Interviewer: The target is the acyl carrier protein from a Rhodospirillaceae bacterium.

Target sequence: MMNTVGAILHDVLKIPKAEISLDLSINSIQEWDSLAHLELMMYLEEAYSLVIDEDSIIECGSAAGLCEKLNLPL

Starting binder: DKRYEKIFRIIYRLFNRGRYRLVAIFMRAILENLEDIDEDDKDELWWFIENVEEEEDEDKIEEYIKKFAEKILKKLEQ

Predicted structure:
């Protein structure tokens, strides 16, 4: 289990640790495109029991949103 | 492309779990991410997505997913 949003983004999406910040969002970096976001959402459903719907897909589209939705630090 | 293969494996897993609305959401994201697609192909891909959302027959849903996947993979080979 990955216990920070940064670890999730690095391990699931292969985003370099140096690029991880609260300002990071879908389409702001090449590694986080629409397809990568789907992979992220499936991981979150499995690992964190996230309910996937159109709202959660949008809310989880930023590092800050992930921190809030999952109640995890960056 | 390995990314698309991975995403289609996920879509088929969602289908096998009966999660058809998620299947349609994932198919939409694929269509949104395609480059250099003409309007006729785009309309056909949308038609498959709409049918997955509205169809009740599991065999027909699977057929729409397979046809969608075939068209995407054929497009990527060109």
């Amino acid at each position: 289990m990955m216990n920070t949003v940064g670890a999730i983004l690095h391990d699931v999406l292969k985003i370099p640790k140096a690029e991880i910040s609260l300002d990071l969002s879908i389409n702001s970096i090449q590694e986080w495109d629409s397809l990568a976001h789907l992979e992220l959402m499936m991981y979150l459903e499995e690992a964190y029991s996230l309910v996937i719907d159109e709202d959660s897909i949008i809310e989880c589209g930023s590092a800050a949103g992930l921190c809030e939705k999952l109640n995890l630090p960056l | 492309d390995k990314r698309y293969e991975k995403i289609f494996r996920i879509i088929y897993r969602l289908f096998n779990r009966g999660r058809y609305r998620l299947v349609a959401i994932f198919m939409r994201a694929i269509l949104e991410n395609l480059e250099d697609i003409d309007e006729d192909d785009k309309d056909e891909l949308w038609w498959f997505i709409e049918n997955v959302e509205e169809e009740e027959d599991e065999d027909k849903i699977e057929e729409y997913i397979k046809k969608f996947a075939e068209k995407i993979l054929k497009k990527l080979e060109q």

Designer: All structures and outcomes here are computed rather than measured, with each edit's effect inferred from a prediction of the interface.

Interviewer: The first round is E32D+N33V. On the binder's second helix, Glu32 only grazes target Ser34, and Asn33 rests against target Leu35. What happens?

Designer: The pair brings a predicted gain and becomes the parent, the design that further edits build on. Binder Asp32 sits against target Ser34 and hydrogen-bonds to it, Val33 contacts target Asp33, Ser34 and Leu35, and binder Ala29 also meets Ser34. A shorter acid and a compact nonpolar side chain may fit this patch more closely, though neither can be credited alone.

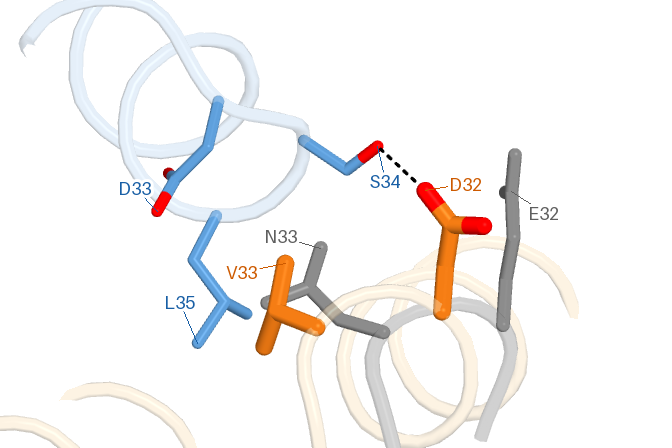
E32D+N33V is shown with old side chains in gray, new ones in orange, and target Asp33, Ser34 and Leu35 in blue. Only one of the repeated predictions is pictured each time, with dashes for its possible hydrogen bonds; the description keeps to bonds found in a majority of the models.

Interviewer: Binder Ala29 now lies against target Ser34 and Leu38. How does A29F fare?

Designer: It is predicted to be damaging, so alanine stays. The ring keeps both contacts and reaches target Ile57, while binder Ile7 picks up Leu38. Those added contacts don't explain the loss, but the site may be too tight for a ring.

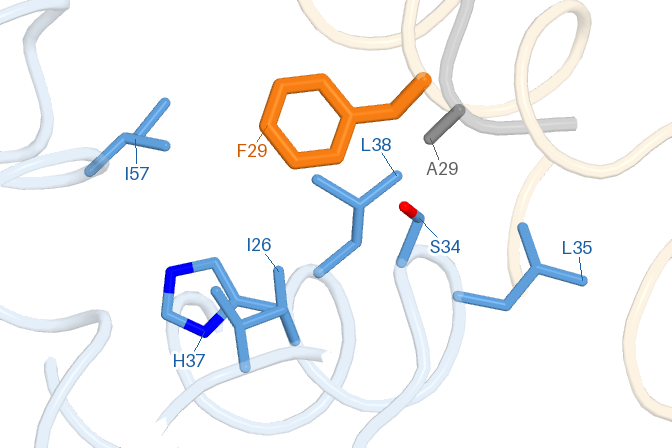
A29F is shown with target Ile26, Ser34, Leu35, His37, Leu38 and Ile57.

Interviewer: What about I25R? Binder Ile25, on the same helix, touches target Glu54 and Ile57.

Designer: That gives a large predicted loss and is dropped. The binder can no longer be placed reliably on the target, so there are no new contacts to read. Arginine might seem a partner for Glu54, but nonpolar packing against Ile57 probably matters more.

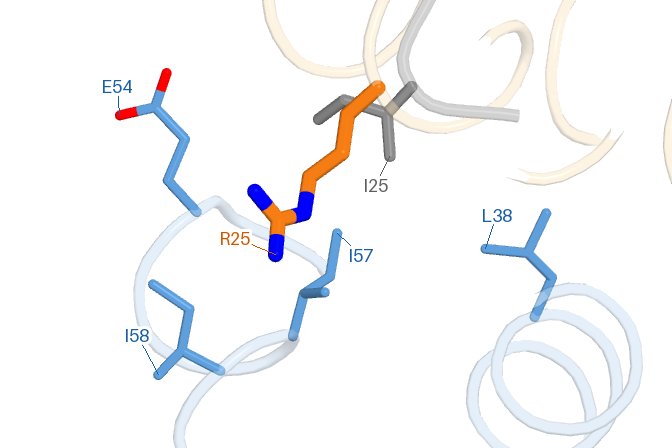
I25R is shown with target Leu38, Glu54, Ile57 and Ile58.

Interviewer: V33K replaces the binder valine that contacts target Asp33, Ser34 and Leu35. What follows?

Designer: Lysine is predicted to be severely damaging, and the parent stands. The arrangement of the complex becomes uncertain. Despite the target's nearby aspartate, a long, charged chain is probably a poor substitute for valine against Leu35.

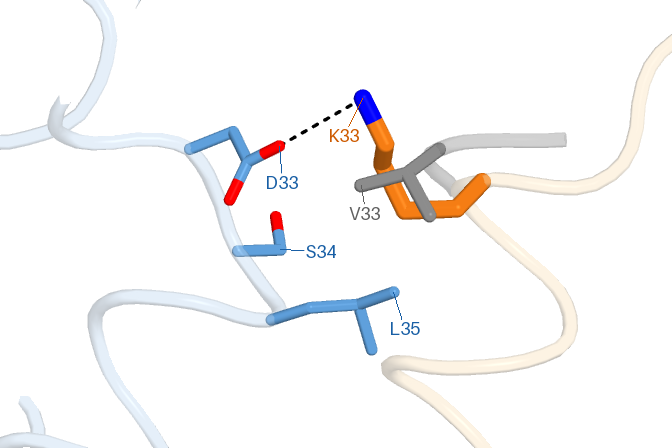
V33K appears beside target Asp33, Ser34 and Leu35.

Interviewer: Next is I25V+F26G. Binder Ile25 meets target Glu54 and Ile57, and its neighbor Phe26 lies on target Leu38 and Met42.

Designer: Together they produce a large predicted loss and are not kept. No dependable model of the complex emerges. Both edits remove nonpolar bulk from the second helix, but this round can't tell whether one of them or the combination is responsible.

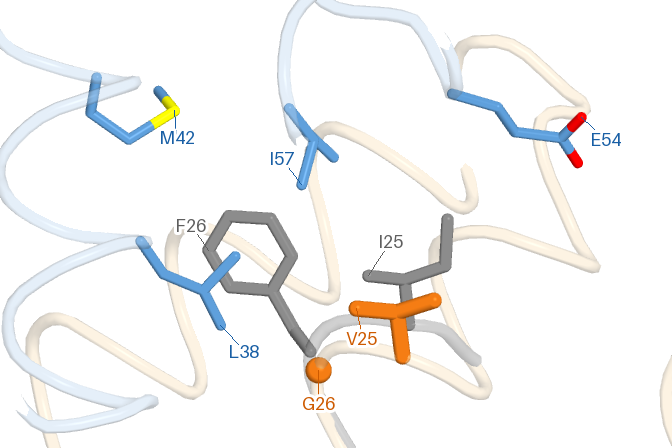
I25V+F26G is shown with target Leu38, Met42, Glu54 and Ile57.

Interviewer: And V33F, at the binder valine that sits on target Asp33, Ser34 and Leu35?

Designer: The predicted loss is large, so valine remains. Phenylalanine holds on to Ser34 and Leu35 but not Asp33. Target Ser34 also loses its hydrogen bond from binder Asp32 and its contact with binder Ala29. New contacts elsewhere, including a salt bridge from binder Arg13 to target Glu46, don't compensate. The ring may push this end of the helix out of position.

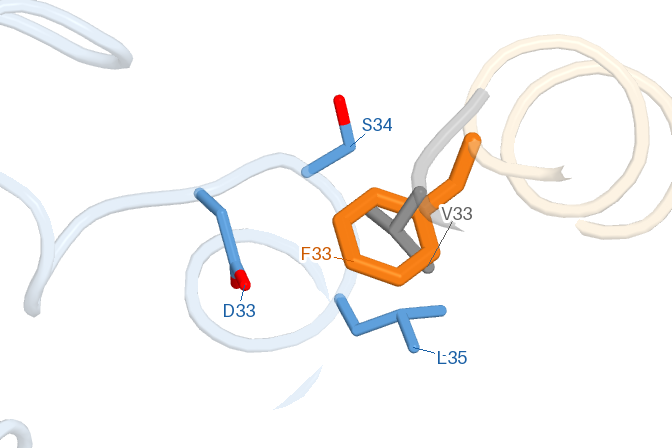
V33F appears beside target Asp33, Ser34 and Leu35.

Interviewer: R3H+F26I spans two helices. Binder Arg3, on the first, forms a salt bridge with target Asp33 and leans on Leu35, while binder Phe26 covers target Leu38 and Met42.

Designer: This pair is predicted to be strongly damaging and is discarded. The binder's placement is too uncertain to assign contacts. Histidine is shorter than arginine and mostly uncharged, so losing the salt bridge is a plausible cause, but its effect can't be separated from that of F26I.

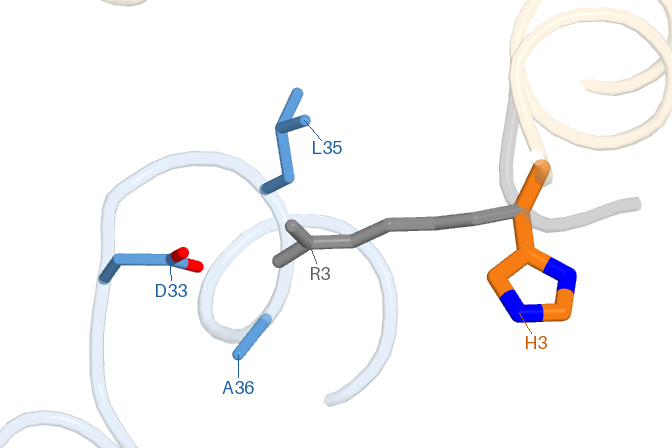
R3H is shown with target Asp33, Leu35 and Ala36.

Interviewer: What does A29R do, where the binder's alanine touches target Ser34 and Leu38?

Designer: It leads to a predicted loss, leaving the parent as it is. Arginine retains only Leu38. Binder Asp32 loses its hydrogen bond to target Ser34, and binder Val33 parts from target Asp33. With phenylalanine also disfavored, the likely lesson is that a small residue here lets the helix lie close.

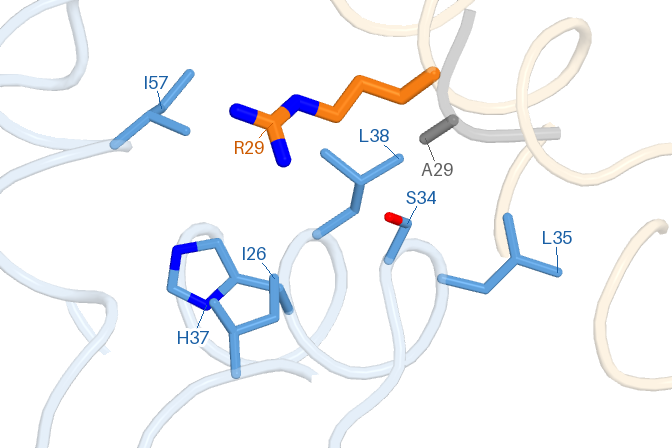
A29R is shown with target Ile26, Ser34, Leu35, His37, Leu38 and Ile57.

Interviewer: A69E is on the binder's fourth helix, where Ala69 has no consistent contact with the target. What is the result?

Designer: It is predicted to be advantageous and joins the parent. Glu69 makes no lasting target contact either, so the interface offers no explanation. An effect on the binder's own fold or charge balance is possible.

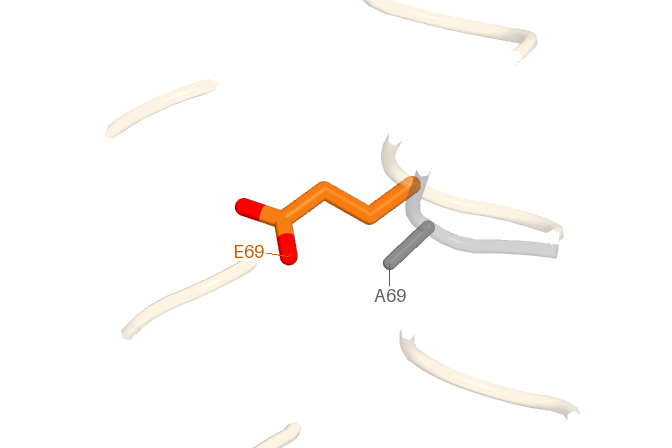
A69E is shown with no target residue close enough to draw.

Interviewer: Then comes I7V+K67Q. Binder Ile7, on the first helix, touches target Leu35 and Glu39, and Lys67, on the fourth, has no regular target partner.

Designer: The pair is predicted to be tolerated, with about no change, and isn't carried forward. Val7 keeps Leu35 but gives up Glu39, binder Tyr4 loses Leu35, and Gln67 finds no target partner. The lost contacts may be minor, unless the two edits offset each other.

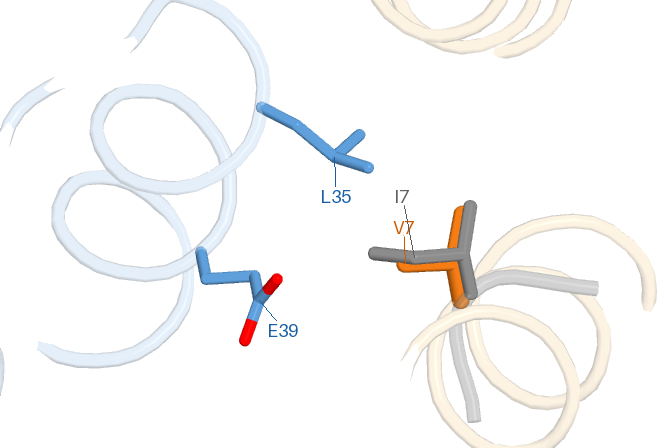
I7V is shown with target Leu35 and Glu39.

Interviewer: How about R3K? The binder's arginine pairs with target Asp33 and lies along Leu35.

Designer: A predicted loss results, so arginine stays. Lysine only brushes those two residues. Positive charge alone seems insufficient, and arginine's longer reach and broad, flat head may be what lets it engage both.

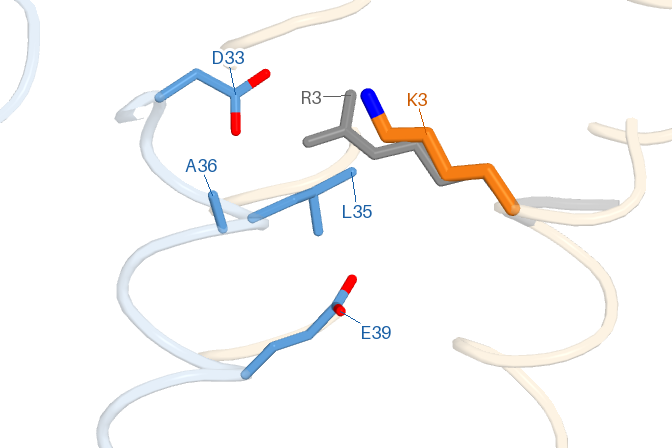
R3K appears with target Asp33, Leu35, Ala36 and Glu39.

Interviewer: D40E is on the binder's third helix, where Asp40 doesn't consistently touch the target. What changes?

Designer: Very little: the edit is predicted to be neutral, and the parent keeps aspartate. Glu40 likewise has no stable target contact, and preserving the charge away from the interface probably disturbs little.

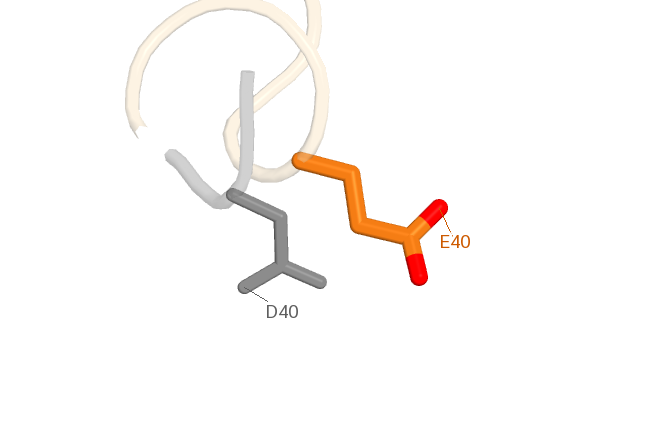
D40E is shown with no target residue near enough to include.

Interviewer: R3N replaces the binder arginine that bridges to target Asp33 and contacts Leu35. How does that go?

Designer: Asparagine is predicted to be damaging and is set aside. It makes no sustained target contact. Binder Lys2 takes over Asp33 and Leu35, and binder Arg17 pairs with target Glu45. However, target Glu39 loses its salt bridge with binder Lys6 and its contact with Ile7, and binder Asp32 packs less against target Ser34. The first helix seems to shift without making up for the arginine.

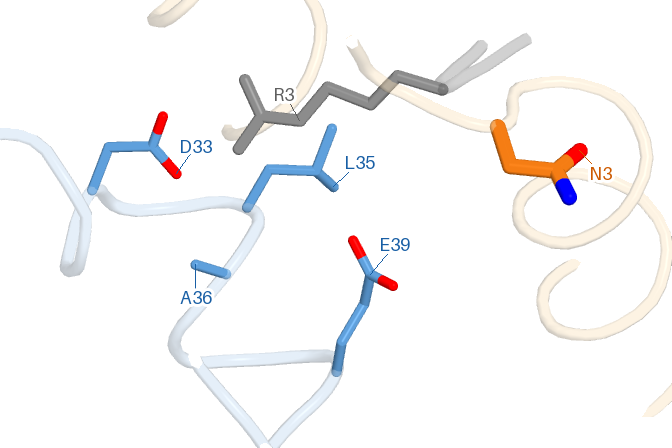
R3N appears with target Asp33, Leu35, Ala36 and Glu39.

Interviewer: In K6R+I37V, binder Lys6 starts with a salt bridge to target Glu39, and Ile37 sits in a binder loop with no persistent target contact.

Designer: This round yields a predicted gain, and both edits enter the parent. Arg6 keeps the bridge, Val37 stays off the interface, and binder Asp32 loses its packing against target Ser34. Arginine may pair with the carboxylate more favorably, but the contacts show no clear cause and either edit could be responsible.

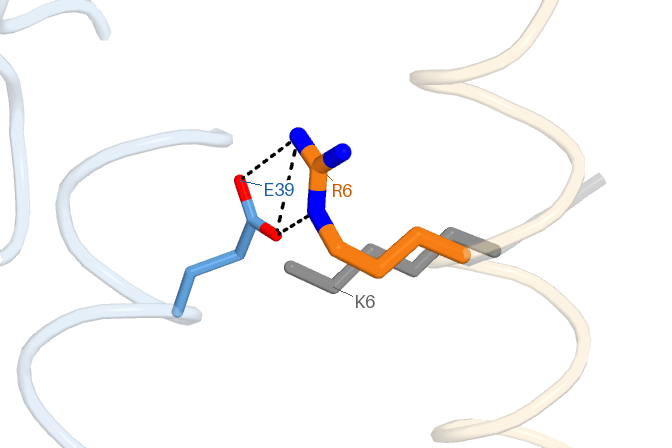
K6R is shown with target Glu39.

Interviewer: What does I7V do by itself, with binder Ile7 still touching target Leu35 and Glu39?

Designer: It is predicted to be tolerated, roughly level with the parent, which retains isoleucine. Valine again holds Leu35 and loses Glu39. That suggests the reach to Glu39 adds little here.

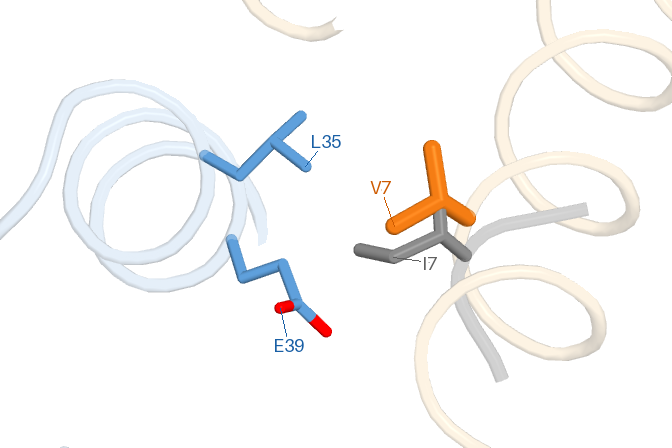
I7V appears beside target Leu35 and Glu39.

Interviewer: And F26G alone, removing the binder ring that lies on target Leu38 and Met42?

Designer: It is predicted to be advantageous and makes the new parent. Gly26 hardly reaches Leu38, but binder Ile7 and Ile10 now both meet it, and Ile10 adds target Glu39. Binder Arg19 loses its bridge to target Glu45, while binder Ile25 and Ala29 lose target Leu38 and Leu35, respectively. Glycine usually destabilizes helices, yet removing the ring may let the first helix settle closer. This casts suspicion on I25V in the earlier I25V+F26G round, although the parent has changed since then.

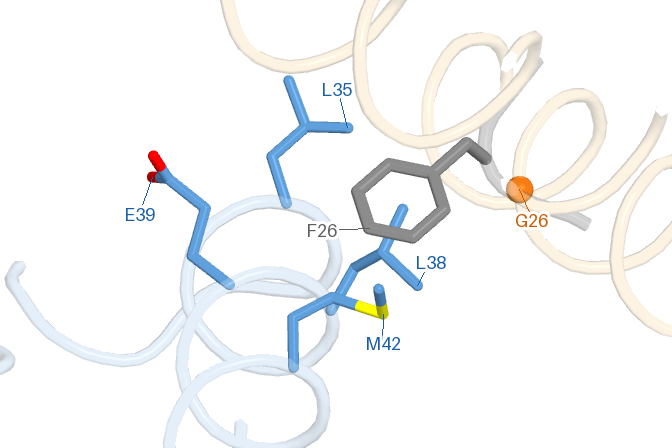
F26G is shown with target Leu35, Leu38, Glu39 and Met42.

Interviewer: Binder Ile30, on the second helix, rests on target Leu35. What comes of I30R?

Designer: A large predicted loss, so isoleucine is retained. There is no trustworthy placement of the binder. Arginine probably puts a charge where Leu35 needs nonpolar cover, and it might also disturb the binder's own packing.

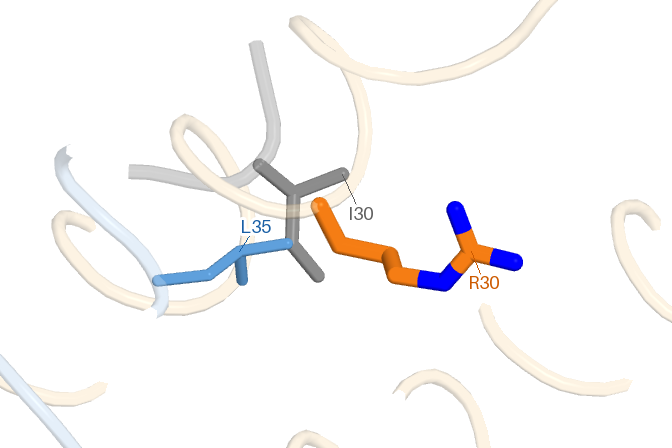
I30R appears beside target Leu35.

Interviewer: Which design comes out best overall?

Designer: The one carrying K6R+F26G+E32D+N33V+I37V+A69E. It shows a large predicted gain over the start, and its interface is modelled with confidence.

Final binder: DKRYERIFRIIYRLFNRGRYRLVAIGMRAILDVLEDVDEDDKDELWWFIENVEEEEDEDKIEEYIKKFEEKILKKLEQ

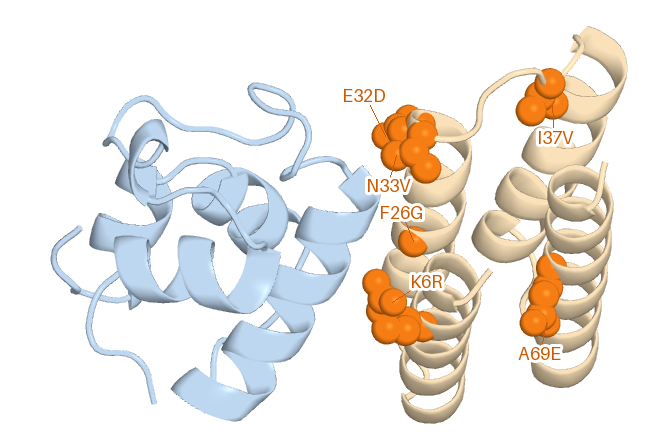
The whole final complex has the target in pale blue and the binder in pale orange, with side chains that differ from the start as orange spheres.

Interviewer: So what does this target want from a binder?

Designer: The predictions favor two helices laying nonpolar side chains over target Leu35, Leu38, Met42 and Ile57. Binder Tyr4, Ile7, Ile30 and Val33 surround Leu35, binder Ile10 covers Leu38 and Met42, and binder Leu22 and Ile25 meet target Ile52 and Ile57, respectively. Valine is tolerated at binder position 7, while positions 4, 10 and 22 are untested.

Around that patch, the modelled interface pairs binder arginines with target acids: Arg3 with Asp33, Arg6 with Glu39, Arg17 with Glu45 and Arg21 with Glu54. Arg3 has the strongest support, since even lysine brings a predicted loss. Binder Asp32 adds a hydrogen bond to target Ser34.

The predictions also favor small side chains along the binder's second helix, with glycine over phenylalanine at 26, alanine at 29 and valine at 33. They argue against bulk at 29 or 33, against replacing Arg3, and against long, positive side chains at 25, 30 or 33, even where a target acid lies close by.